# Reshaping a minibinder against bacterial GlcG

The starting design was a 68-residue minibinder that laid its second and third helices, and the loop between them, against the bacterial protein GlcG.

Target sequence: MKRLLLAITAGALSFAAQAQVPQYGNSVNLEQAKKAIAAGQAEARKNGWPVAIAILDTSGNLVAYEKMDNTQTASIQVAIDKGKSAAIYRRPTKVFEDIVAKGGAGLRVMNLRDASVVDGGLPIVVDGKVIGGIGVSGVAGDQDGVVAKAGADALK

Starting binder: SLSPELRPFLENPDARMIVEILRRLYRRRGSWTKNDKPVYASIAELAKEYLREEHGMTDEDIDILANQ

Binder helix 2 set M17, I18, I21, R24 and L25 against the target's helical stretch from L107 to N111. Helix 3 ran from N35, beside target V139 and A140, to Y50, beside target G104 and L107. Every structure and binding effect here came from computational prediction, with nothing measured.

## M17D/N35V/Y40M/I43M

Binder M17 had leaned on target R108, N35 on V139 and A140, Y40 on V118, and I43 on V100 and M110. Compared with the starting design, this mutant was predicted to reduce affinity sharply. It could not be placed reliably, and no single change could be blamed.

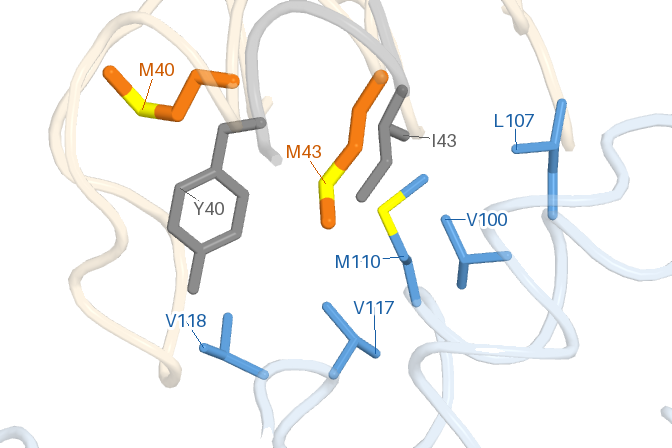
I43M and Y40M near target V100, M110 and V118, with old side chains gray, new ones orange and target residues blue. Dashes in these pictures mark polar contacts in a single prediction; the text goes by what most predictions agree on, which may be fewer bonds.

## R24S/T33R/D36I/L46S

Binder R24 had hydrogen-bonded to target N111 and the M110 backbone, while T33 met Q72, D36 met V118, and L46 met A101 and G103. The mutant bound far worse in the prediction. Its pose was uncertain; serine probably could not span arginine's hydrogen bonds, though any of the changes might have hurt.

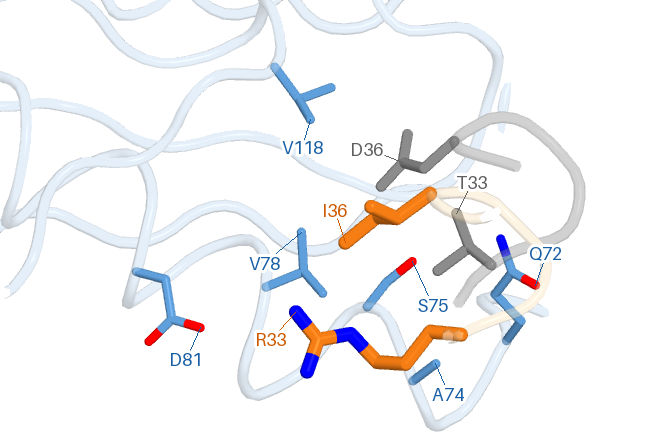
T33R and D36I near target Q72, V78 and V118.

## N35D/Y40M

Binder N35 had hydrogen-bonded to the target's V139 backbone, and Y40 had covered V118. This mutant lost much of its computed affinity. No dependable complex emerged, so the new charge could not be judged apart from the missing aromatic ring.

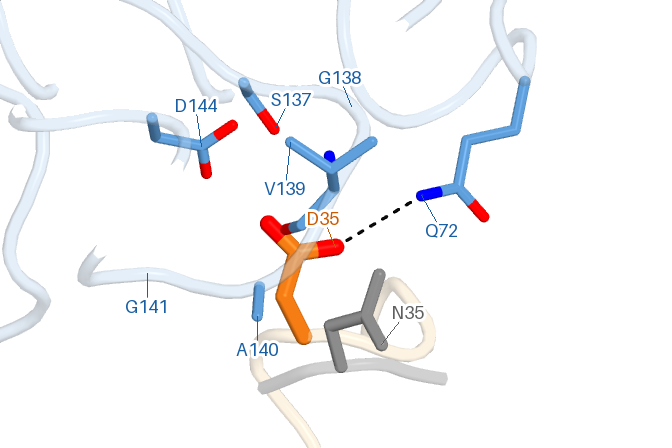
N35D beside target S137, V139 and D144.

## N35W/L46Y

Binder N35 had rested against target V139 and A140, and L46 against A101 and G103. Relative to the running best, still the starting design, the pair was predicted to weaken binding greatly. The binder found no clear seat, perhaps because one or both rings were too bulky so near the target backbone.

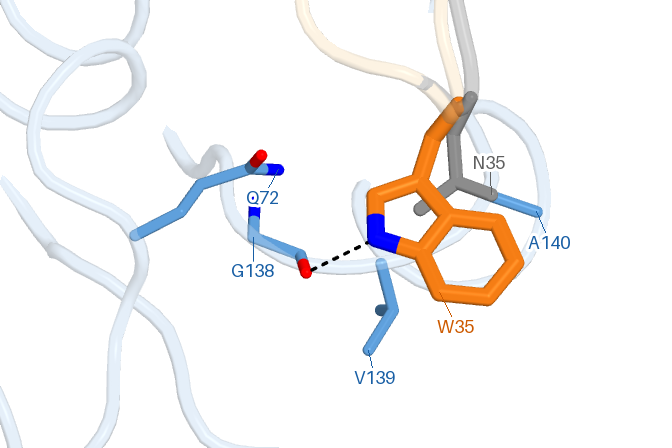
N35W beside target Q72, V139 and A140.

## M17R

Binder M17 had lain along target R108. With arginine there, modelled binding was worse. R17 only grazed target N111, and binder R24 lost its hydrogen bond to that residue. Repulsion from R108 probably turned the new arginine away and disturbed its neighbor.

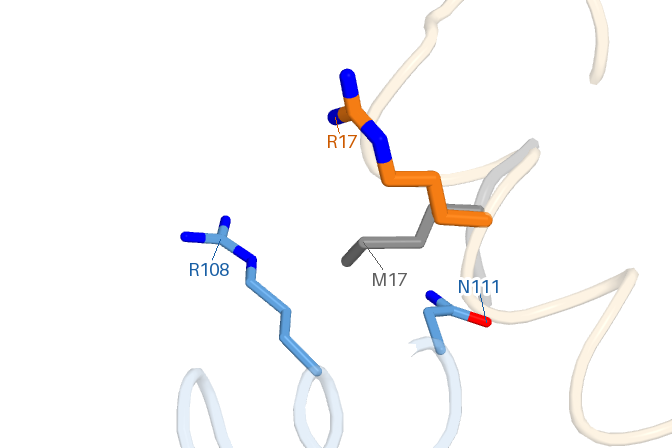
M17R beside target R108 and N111.

## I43L

Binder I43 had nestled against target V100 and M110. The leucine mutant suffered a large loss of predicted affinity and had no trustworthy pose. Leucine is about as large and greasy as isoleucine but branches farther out, which suggested that shape mattered here.

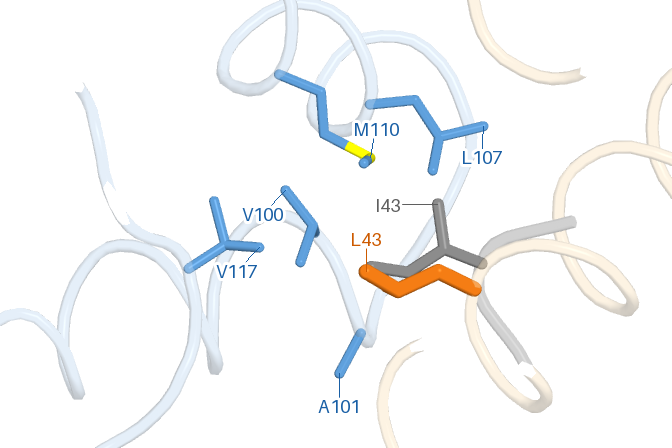
I43L among target V100, L107 and M110.

## T33A

T33, in the binder's loop, had pressed against target Q72. Alanine was predicted to enhance affinity, and this mutant became the running best. A33 lightly brushed target Q72, A74, S75, V78 and S137, while the binder's K34 backbone gained a hydrogen bond to Q72. The smaller residue probably let the loop settle closer, although binder D36 now approached the like-charged target D144.

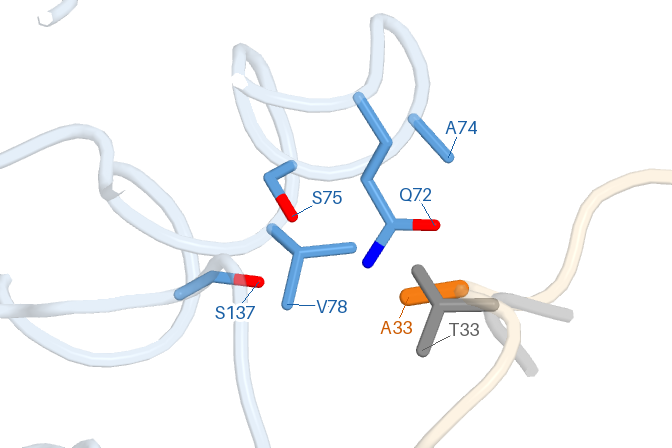
T33A beside target Q72, A74 and V78.

## N35I

With T33A carried forward, binder N35 still lay against target V139 and A140. Isoleucine made computed binding much worse. It kept both contacts, and the close approach of binder D36 to target D144 disappeared, so the contacts did not explain the drop.

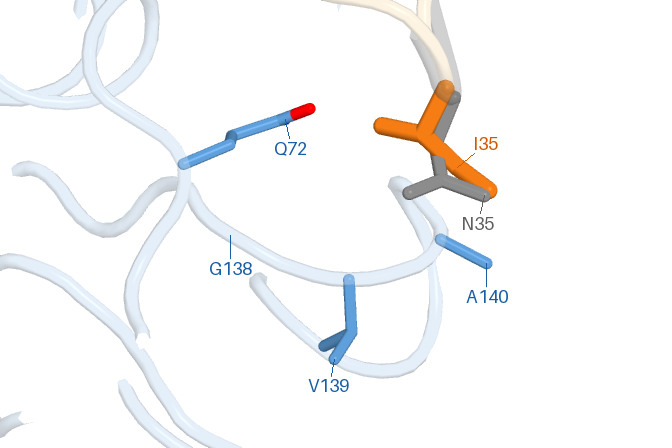
N35I beside target G138, V139 and A140.

## I21F/L25H/N35I/D36L

Binder I21 had contacted target M110 and N111, L25 had skimmed M110, N35 had met V139 and A140, and D36 had sat on V118 near D144. The mutant lost a great deal of predicted affinity. Its placement was unresolved; N35I had already been costly alone, so little could be inferred about the others.

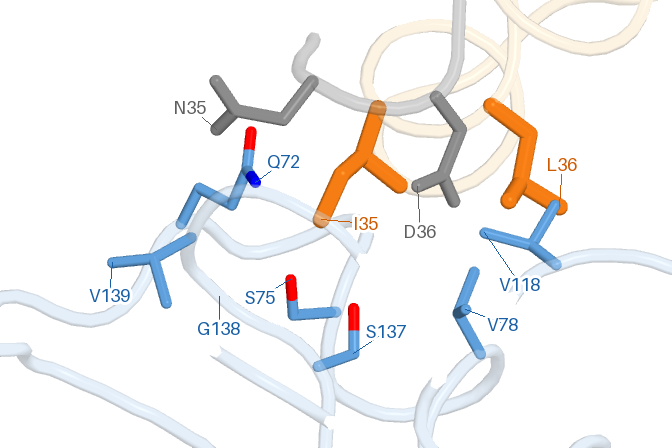
N35I and D36L, laid onto the earlier design's pose, near target V78, V118 and V139.

## I43V

Binder I43 still rested on target V100 and M110. Compared with the running best, valine was predicted to reduce affinity. It reached the same partners but, being a carbon shorter, may have filled the space less snugly.

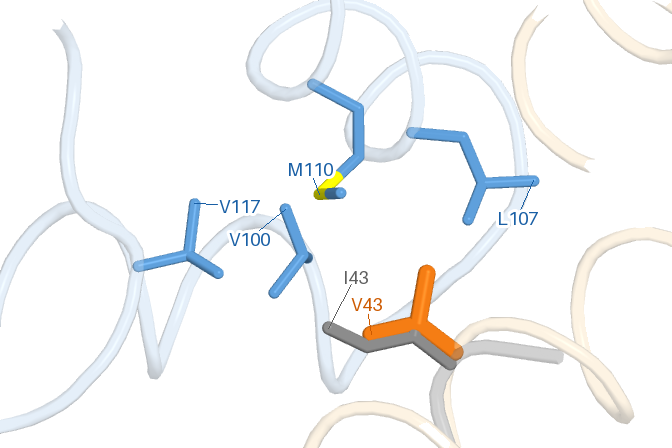
I43V among target V100, M110 and V117.

## D14E

Binder D14, in helix 2, had formed a salt bridge with target R108. The glutamate mutant bound worse in the model. The bridge survived, leaving no clear explanation in the contacts.

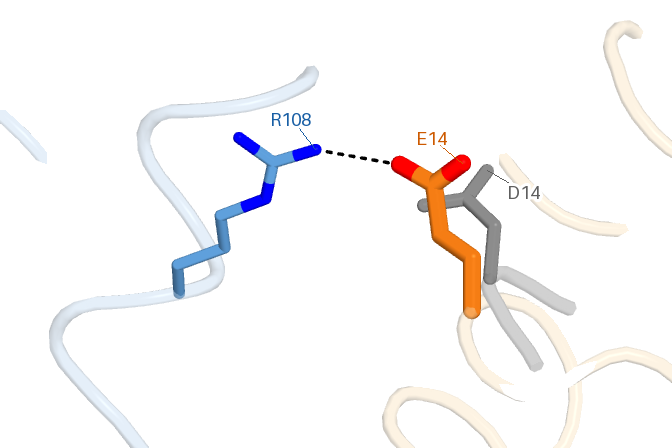
D14E beside target R108.

## N35D/I43V

Binder N35 had touched target V139 and A140, and I43 had touched V100 and M110. This mutant gained predicted affinity and became the running best. D35 formed a salt bridge with target K82 and a hydrogen bond to S137, apparently outweighing repulsion from nearby D144. V43 kept its partners, while binder V39 picked up target E97 and V117, and Y40 left V118.

Since I43V alone had hurt on the same background, the aspartate likely drove the gain. Its earlier poor showing had come alongside Y40M, with T33 and I43 still present, so context seemed to matter.

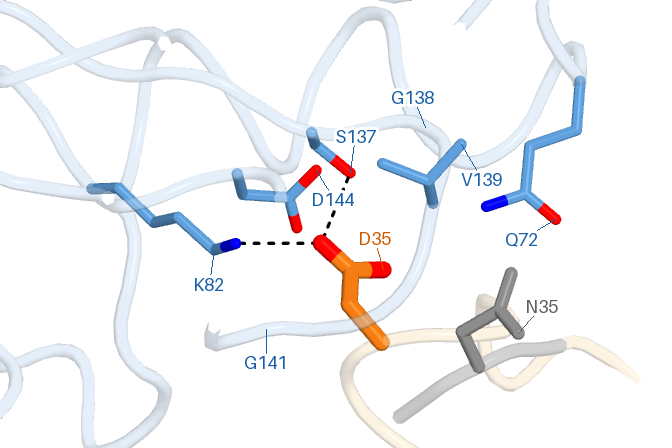
N35D among target K82, S137 and D144.

## M17L/L25G

In the running best, now T33A/N35D/I43V, binder M17 had flanked target R108 and L25 had just reached M110. The changes were predicted to lower affinity. L17 contacted R108 and N111, G25 had no lasting contact, and binder D35 traded packing against target S137 for a backbone hydrogen bond to V139. Glycine may have loosened helix 2, though its effect was not isolated.

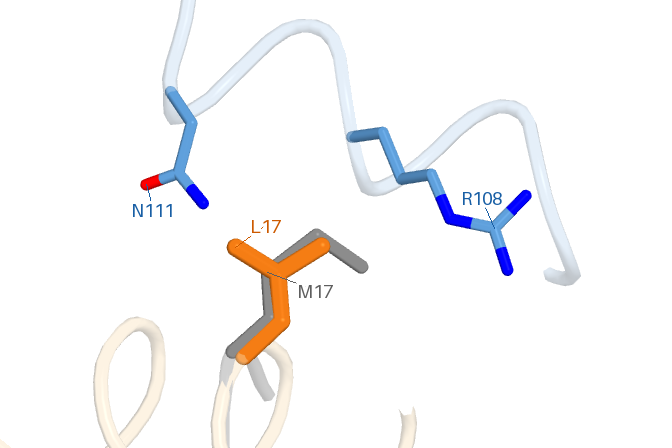
M17L beside target R108 and N111.

## R24M/L46I

Binder R24 had hydrogen-bonded to target M110 and N111, and L46 had covered A101 and G103. Modelled binding came out far worse. M24 merely brushed M110, and I46 sat against A101 and L107. Methionine cannot donate arginine's hydrogen bonds, a plausible cause, although the change at 46 may have contributed.

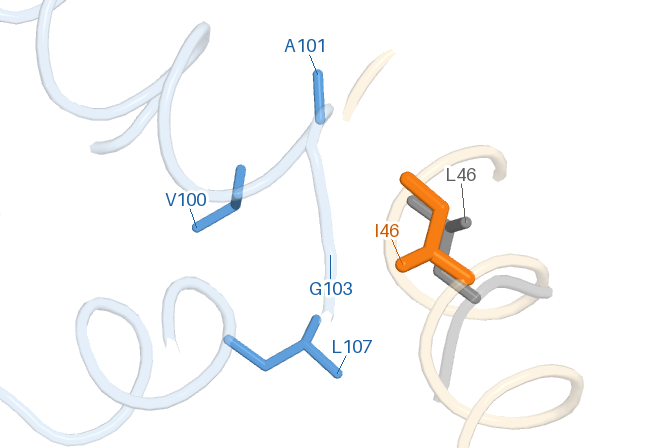
L46I near target A101, G103 and L107.

## I21N/A33T

Binder I21 had lain against target M110 and N111, and A33 had made glancing contact with Q72, A74 and V78. The mutant's computed affinity fell steeply, and no convincing pose remained. Restoring threonine undid an earlier gain, and a polar asparagine probably suited the greasy M110 poorly.

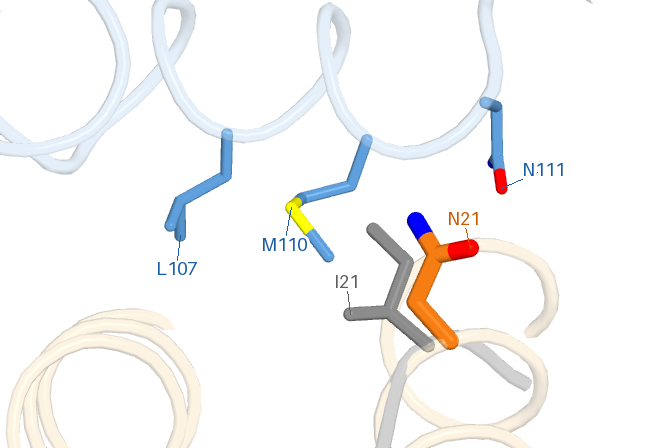
I21N, laid onto the earlier design's pose, near target L107, M110 and N111.

## P8E/D14E/E20N/D36E

Binder P8, in helix 1, and E20, in helix 2, had no persistent target partners; D14 had paired with target R108, and D36 had touched V118. Together the changes were predicted to enhance affinity over the running best, and all were kept.

E8 and N20 stayed out of steady contact, E14 retained the salt bridge, and E36 lay against target V78. Binder A33 settled onto target A74 and D35 onto V118, while I21 left N111. The longer acid at 36 may have helped reseat this region, but no change could be credited individually, and D14E alone had earlier been unfavorable.

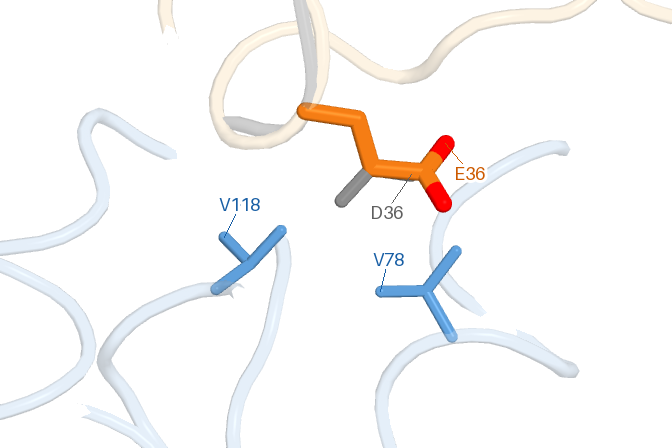
D36E beside target V78 and V118.

## The design carrying P8E/D14E/E20N/T33A/N35D/D36E/I43V

That mutant was the best overall, with a confidently modelled interface and far better predicted binding than the start.

Final binder: SLSPELREFLENPEARMIVNILRRLYRRRGSWAKDEKPVYASVAELAKEYLREEHGMTDEDIDILANQ

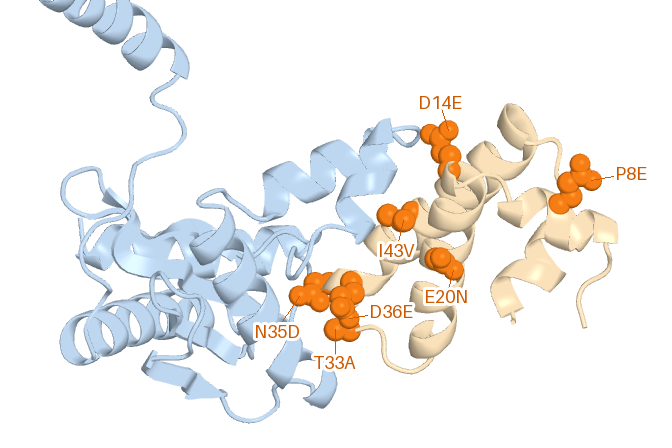
The final complex, with the target pale blue, the binder pale orange and side chains that differ from the start as orange spheres.

## What GlcG wanted from a binder

Along binder helix 2, the predictions favored an acid at 14 and methionine at 17 beside target R108, hydrophobic residues at 18, 21 and 25 over L107 and M110, and arginine at 24 hydrogen-bonding to N111 and the M110 backbone. Several of these preferences rested on contacts or combined changes only.

Around the binder's loop, they favored a small residue at 33 and, with it in place, aspartate at 35 reaching target K82 and S137. Binder V39, Y40, V43, L46 and Y50 supplied the packing along helix 3, where a beta-branched side chain at 43 suited target V100 and M110.

The clearest things to avoid, by these predictions, were arginine at binder position 17, isoleucine at 35 and leucine at 43. Every mutant that replaced binder R24, Y40 or L46 also fared far worse, though always in company with other changes.